# Mutating a minibinder against a bacterial cyclase

The target, a bacterial cyclase: MFYMFVRHAVKDFSKWKPAFDADESARRAAGLKELNLWRNADEPHEVILLFEVSDLAKAKAFAASVEIRNRMTASGVTGRPEIIFLSES

The starting binder, a minibinder of 85 residues: SMKPLLDFVKAYIENLKANGREAVAEIMEEFYEELVKVKTKEELLKLVEKYYNKLVEKFGDEYEGESFGEVFDIIIELWDEYENQ

Here is the predicted structure of the unmutated complex.
Amino acid sequence: MFYMFVRHAVKDFSKWKPAFDADESARRAAGLKELNLWRNADEPHEVILLFEVSDLAKAKAFAASVEIRNRMTASGVTGRPEIIFLSES
Amino acid sequence: SMKPLLDFVKAYIENLKANGREAVAEIMEEFYEELVKVKTKEELLKLVEKYYNKLVEKFGDEYEGESFGEVFDIIIELWDEYENQ
């Protein structure tokens, strides 16, 4: 089984979260199922996400696309997101 | 096998089409047709350079150029994985 770990900061969580939620269908089309959403307890502007990955090629293509990069910036993601693809050991 | 690399490129092309990026998708389809003929890393790197430059020249604002660079970096990584099998 594969997973995608994401860590990034957001300017305003209350504006980011609805925009993130609106992308759910696009993520599922790319084989990404949300498992967890956390906020850093000491740095609440930092968001950590875990997704289950059903199609590694589609998930990588989605994550690399200019379209998702544009949507992340528009929703208030700041800096460079950290994205790591994981496999079970 | 080259399947993970080829699947990634096909998925990227499908994503481009789904987002209305037909002009980029057409160029990446040309890339794919050449990619299936590549036999060495040297050939791959020449092909990548050709198509990266073509995309940046036609569509390259700073933002899109970074995205194109990341895509081709993934392609090279998947080639290296294939080559090490």
């Amino acid at each position: 089984m594969f997973y995608m770990f994401v860590r990034h900061a957001v300017k305003d969580f209350s504006k980011w979260k609805p925009a993130f939620d609106a992308d759910e269908s696009a993520r599922r089309a790319a084989g990404l199922k949300e498992l967890n959403l956390w906020r850093n307890a000491d740095e609440p502007h930092e968001v950590i996400l875990l997704f289950e990955v059903s199609d590694l090629a589609k998930a990588k293509a989605f994550a690399a696309s200019v379209e998702i990069r544009n949507r992340m910036t528009a929703s208030g993601v700041t800096g460079r997101p950290e994205i790591i693809f994981l496999s079970e050991s | 096998s080259m399947k993970p690399l080829l699947d990634f490129v096909k998925a990227y092309i499908e994503n481009l089409k789904a987002n209305g990026r037909e002009a980029v998708a057409e160029i990446m389809e040309e890339f794919y047709e050449e990619l299936v003929k590549v036999k060495t890393k040297e050939e791959l790197l020449k092909l990548v350079e050709k198509y990266y430059n073509k995309l940046v020249e036609k569509f390259g604002d700073e933002y899109e150029g970074e995205s194109f660079g990341e895509v081709f970096d993934i392609i090279i990584e998947l080639w290296d994985e294939y080559e090490n099998q």

The site is a mostly helical stretch of the target from Ala57 to Thr73, with strand residue Ile83 nearby. It mixes small nonpolar side chains, such as Ala61, Ala64 and Val66, with charged ones, such as Lys60, Glu67 and Arg69.

The binder meets it mainly with its first and fourth helices. From the first, Phe8, Ala11 and Asn19 lie against the target, and Arg21, in the following loop, forms a salt bridge with target Glu67. From the fourth, Ser67 hydrogen-bonds to the target's backbone, while Tyr63, Glu66 and Glu70 gather around target Arg69.

All structures here are computed, so every effect on binding is a prediction rather than a measurement. Each step mutates the best design so far and is compared with it.

## Step 1: Asp7Asn

Is the Asp7Asn variant predicted to be a stronger or a weaker binder than the starting design? A much weaker one. Binder Asp7, in the first helix, only grazes target Ala57, yet the variant cannot be placed reliably on the target. The mutation removes a negative charge while keeping the shape, and so faint a contact does not explain the loss. Asp7 stays.

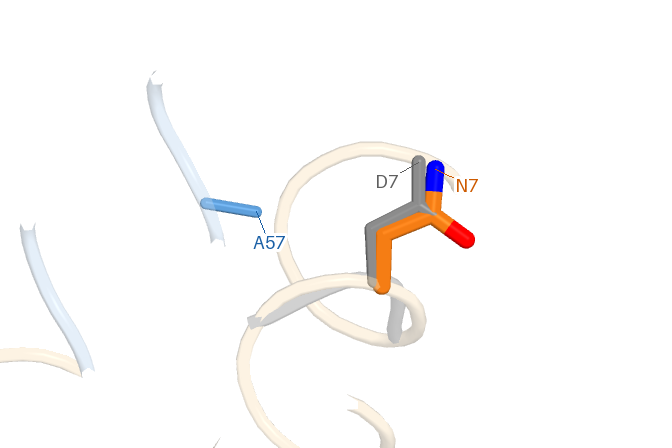
Asp7Asn near target Ala57, with the variant laid onto the earlier design's pose, the old side chain gray, the new one orange and the target blue. These views use one predicted model apiece and draw its polar contacts as dashes; the text goes by what most predictions agree on, which may be fewer bonds.

## Step 2: Asn19His

Is Asn19His predicted to harm or help the complex? It is harmful. Binder Asn19, in the first helix, rests against target Glu67, and with histidine the binding position becomes uncertain. The ring may be too bulky for a spot that suits a small amide. Asn19 stays.

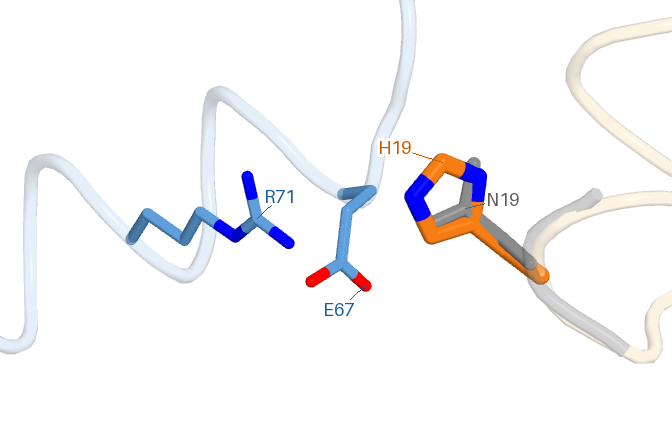
Asn19His with target Glu67 and Arg71.

## Step 3: Arg21Lys

With Arg21Lys, would the modelled complex be more or less stable? Far less stable. The binder's loop arginine forms a salt bridge with target Glu67, whereas the lysine variant has no dependable placement. Both are positive, so charge alone seems insufficient. Arginine's longer reach and flat guanidinium group, which can engage both oxygens of a carboxylate, may matter. Arg21 stays.

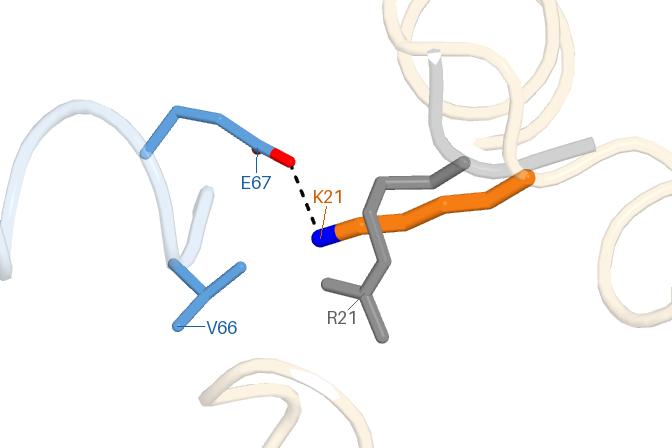
Arg21Lys with target Val66 and Glu67.

## Step 4: Glu64Asp

Which way does predicted binding move with Glu64Asp? Downward. Binder Glu64, in the fourth helix, just brushes target Val66. The shorter aspartate forms a salt bridge with target Arg69, and binder Ser67 gains a hydrogen bond to that arginine. However, binder Tyr63 loses its contacts with target Arg69, Asn70 and Thr73. The rearrangement apparently costs more than the new bonds return, so Glu64 stays.

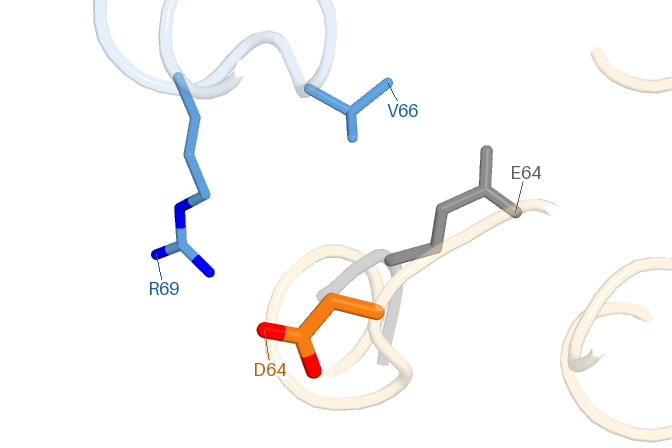
Glu64Asp with target Val66 and Arg69.

## Step 5: Glu14Asp and Glu66Gln

Do Glu14Asp and Glu66Gln together give a stronger or a weaker predicted binder? Neither; it is about equivalent. Binder position 14, in the first helix, has no lasting contact with the target in either form. In the fourth helix, Glu66's salt bridge with target Arg69 gives way to a glancing touch, and binder Tyr63 loses contact with target Asn70. That bridge may be dispensable, though paired mutations can mask each other. Neither is kept.

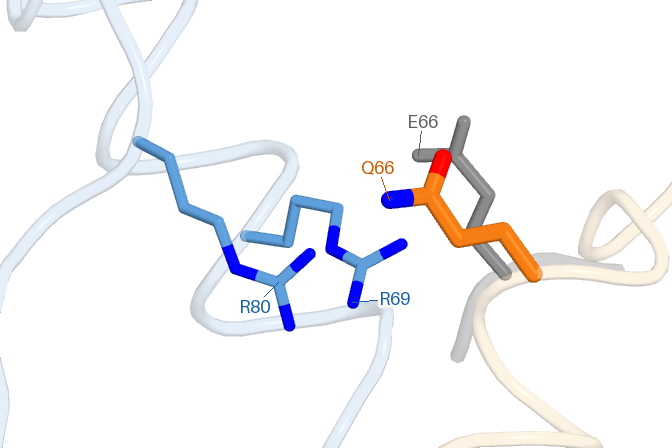
Glu66Gln with target Arg69 and Arg80.

## Step 6: Phe8Tyr

Is Phe8Tyr expected to hurt or help the complex? It hurts badly. Binder Phe8, in the first helix, lays its ring against target Lys60 and Ala61, and the tyrosine variant finds no convincing fit. The added hydroxyl may lack room, or may be buried without a hydrogen-bond partner. Phe8 stays.

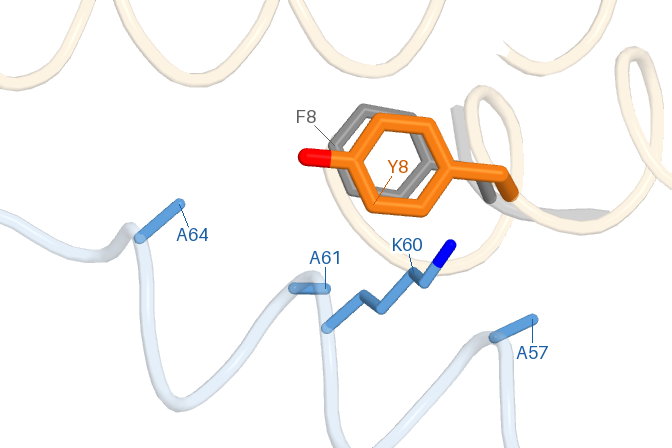
Phe8Tyr with target Ala57, Lys60, Ala61 and Ala64.

## Step 7: Asn15Thr

Would Asn15Thr make the modelled complex more or less stable? Much less stable. Binder Asn15, in the first helix, lightly touches target Phe62, Ser65 and Glu67, and with threonine the arrangement of the complex is unclear. Those light contacts say little about why. Threonine branches close to the backbone, which could crowd the site or strain the helix. Asn15 stays.

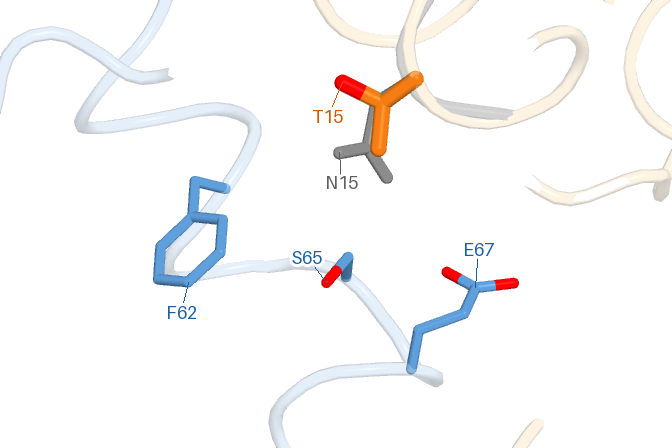
Asn15Thr near target Phe62, Ser65 and Glu67, with the variant laid onto the earlier design's pose.

## Step 8: Ala18Gly and Phe68Tyr

In which direction do Ala18Gly and Phe68Tyr shift predicted binding? Upward. Neither binder position, 18 in the first helix or 68 in the fourth, holds a consistent contact with the target before or after. Elsewhere, binder Tyr63 loses its contact with target Asn70. The contacts do not account for the gain, and neither mutation can be credited alone. Both are carried forward.

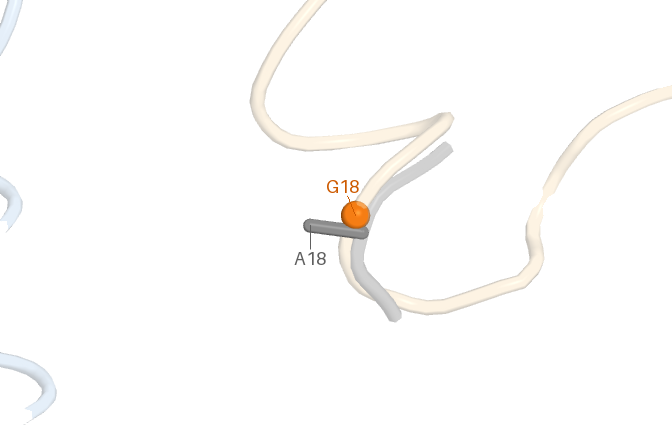
Ala18Gly, with no target residue close enough to be drawn.

## Step 9: Glu70Met

Is the Glu70Met variant predicted to bind more strongly or more weakly than the best design so far? Much more strongly. Binder position 70, in the fourth helix, gives up a salt bridge with target Arg69 and settles against target Ala64. Binder Asn19 also gains a hydrogen bond to target Glu67, and binder Arg21 now leans on target Val66.

A flexible, nonpolar methionine plausibly suits the alanine surface better than a carboxylate, which is costly to strip of water. Binder Glu66 also remains to pair with target Arg69. Met70 is carried forward.

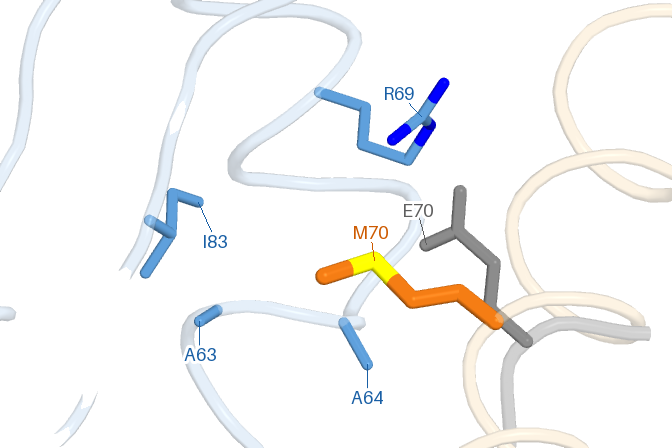
Glu70Met with target Ala63, Ala64, Arg69 and Ile83.

## Step 10: Tyr63Gln

Does Tyr63Gln harm or help the modelled complex? It helps. By now binder Tyr63, in the fourth helix, only skims target Val66, Arg69 and Asn70. Glutamine hydrogen-bonds to target Arg69, while binder Glu66 fits closer against that arginine and binder Met70 reaches target Ala63. Removing a bulky, loosely engaged ring may let the helix seat better. Gln63 is carried forward.

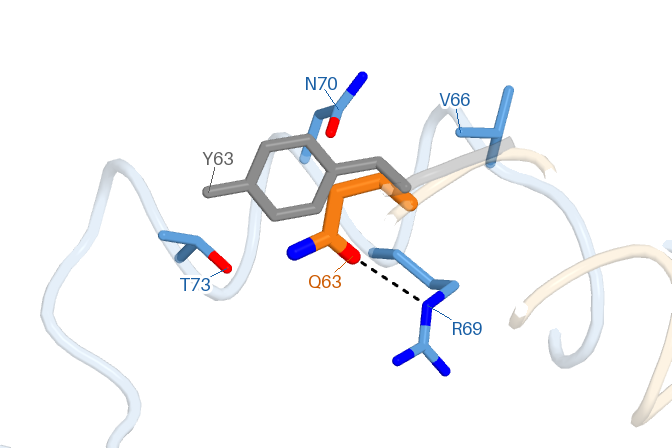
Tyr63Gln with target Val66, Arg69, Asn70 and Thr73.

## Step 11: Arg21Glu

If Arg21Glu goes in, is the complex predicted to be more or less stable? Far less stable. Binder Arg21 lies against target Val66 and Glu67 and forms a salt bridge with the latter. Glutamate keeps none of this, and binder Asn19 loses its hydrogen bond to target Glu67. Like charges probably repel here, but the lysine result suggests a need for arginine's shape too. Arg21 stays.

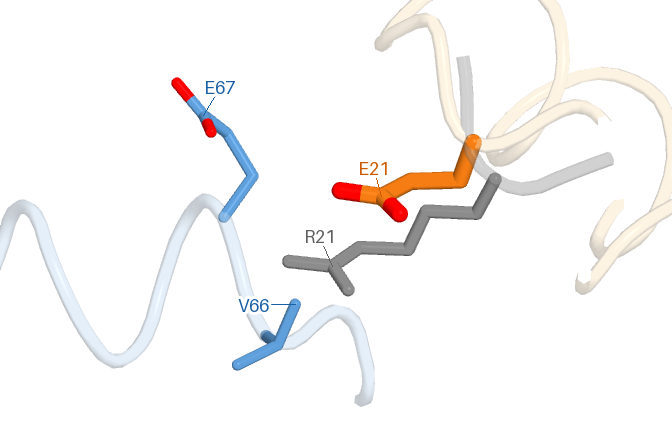
Arg21Glu with target Val66 and Glu67.

## Step 12: Glu66Gln

Which way does Glu66Gln, on its own, move predicted binding? There is no clear change. Binder position 66 still rests against target Arg69, with a hydrogen bond replacing the salt bridge. In line with step 5, the negative charge seems optional. Glu66 is retained.

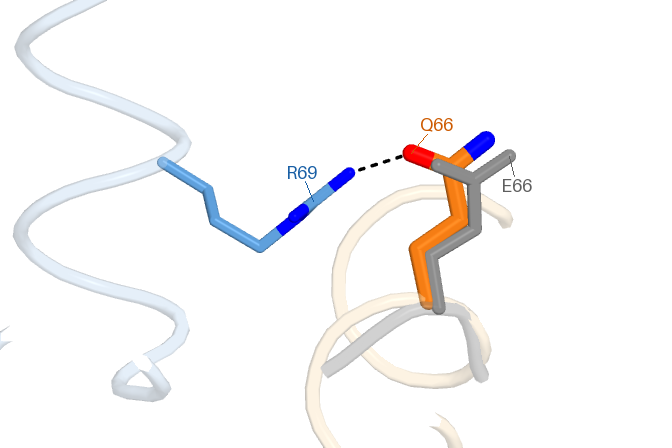
Glu66Gln with target Arg69.

## Step 13: Gln63Val

Does Gln63Val give a stronger or a weaker predicted binder? Neither; the two are comparable. Valine loses the hydrogen bond to target Arg69 and sits loosely by target Val66, Arg69 and Asn70. Binder Glu64 gains contact with target Val66, while binder Glu66 fits less closely against target Arg69. This suggests that step 10 owes more to removing tyrosine than to adding a hydrogen bond. Gln63 is retained.

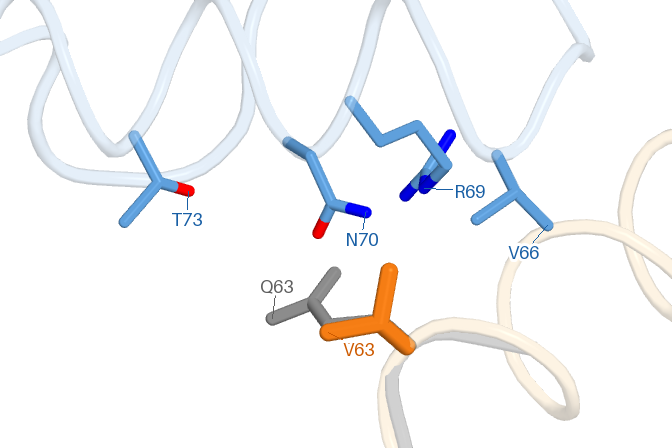
Gln63Val with target Val66, Arg69, Asn70 and Thr73.

## Step 14: Asn19His and Ser67Asn

Are Asn19His and Ser67Asn together predicted to harm or help the complex? They are very harmful. Binder Asn19 hydrogen-bonds to target Glu67, and binder Ser67 nestles against target Val66 while bonding to the backbone of target Ala64 and Val66. The double variant has no trustworthy placement. Asparagine may be too large for the serine's niche, but histidine is already unfavorable in step 2, so the blame cannot be divided. Neither is kept.

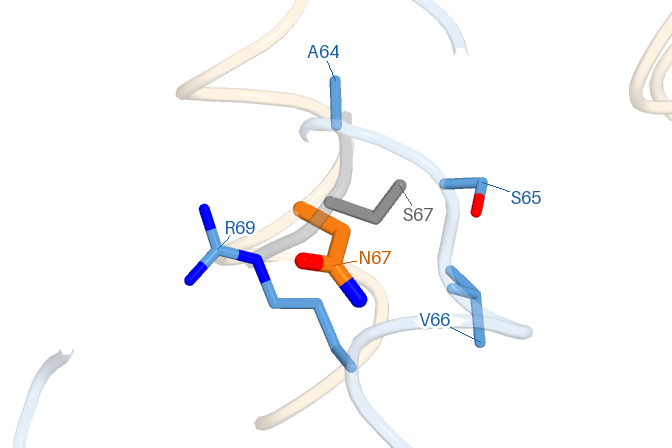
Ser67Asn with target Ala64, Ser65, Val66 and Arg69.

## Step 15: Phe8Ile

Would the modelled complex be more or less stable with Phe8Ile? Much less stable. Binder Phe8 covers target Lys60 and Ala61, while the isoleucine variant cannot be positioned with any certainty. Isoleucine is nonpolar too, but smaller and branched. Together with the tyrosine result, this points to a need for a flat ring without a polar tip. Phe8 stays.

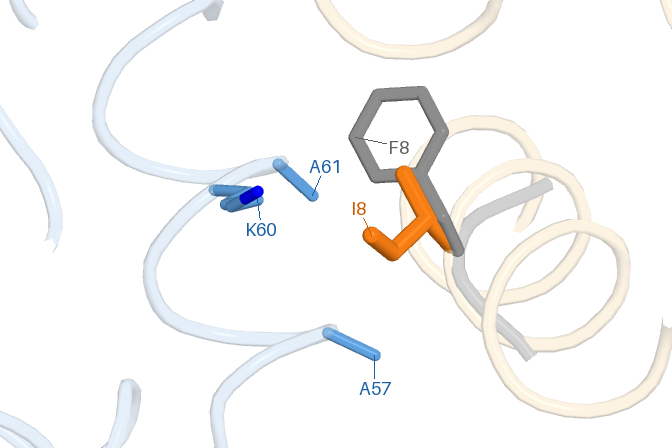
Phe8Ile with target Ala57, Lys60 and Ala61.

## Step 16: Leu78Tyr

In which direction does Leu78Tyr shift predicted binding? It hardly moves. Binder Leu78, in the fourth helix, only just reaches target Lys60, whereas tyrosine lies against that lysine and hydrogen-bonds to it. A bond at the rim may add little because it competes with water. Leu78 is retained.

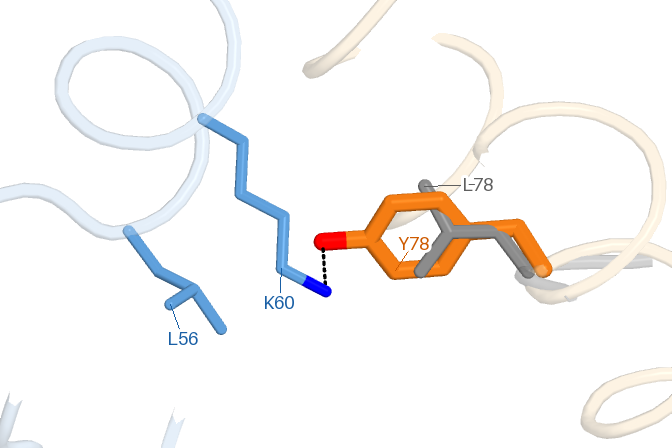
Leu78Tyr with target Leu56 and Lys60.

## The resulting design

The best design overall comes from step 10 and carries Ala18Gly, Tyr63Gln, Phe68Tyr and Glu70Met. It is predicted to bind far better than the starting design, with a confidently modelled interface.

Its sequence: SMKPLLDFVKAYIENLKGNGREAVAEIMEEFYEELVKVKTKEELLKLVEKYYNKLVEKFGDEQEGESYGMVFDIIIELWDEYENQ

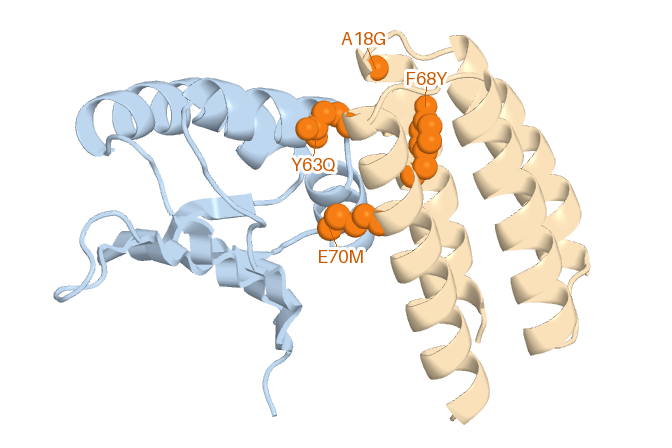
The whole final complex, with the target pale blue, the binder pale orange and the side chains that differ from the start as orange spheres.

## What this target wants from a binder

The predictions favor nonpolar cover for the target's Ala57 to Ala64 stretch. That means phenylalanine at binder position 8, against target Lys60 and Ala61, and methionine rather than glutamate at 70, against target Ala63 and Ala64. Binder Ala11 and Ile74 add to this surface, though neither is varied here.

Around target Val66 and Glu67, they favor precise polar partners: arginine at binder position 21, asparagine at 19 and, less certainly, serine at 67 to reach the backbone. Target Arg69 is more forgiving, accepting glutamate or glutamine at binder position 66 and glutamine or valine at 63. The binder's Gly18 and Tyr68 are favored as a pair, for reasons the contacts leave open.

The predictions argue against tyrosine or isoleucine at binder position 8, histidine at 19, and lysine or glutamate at 21. They also warn against assuming that a light contact is free to change, as binder Asp7, Asn15 and Glu64 show, or that an extra salt bridge or hydrogen bond must improve a design.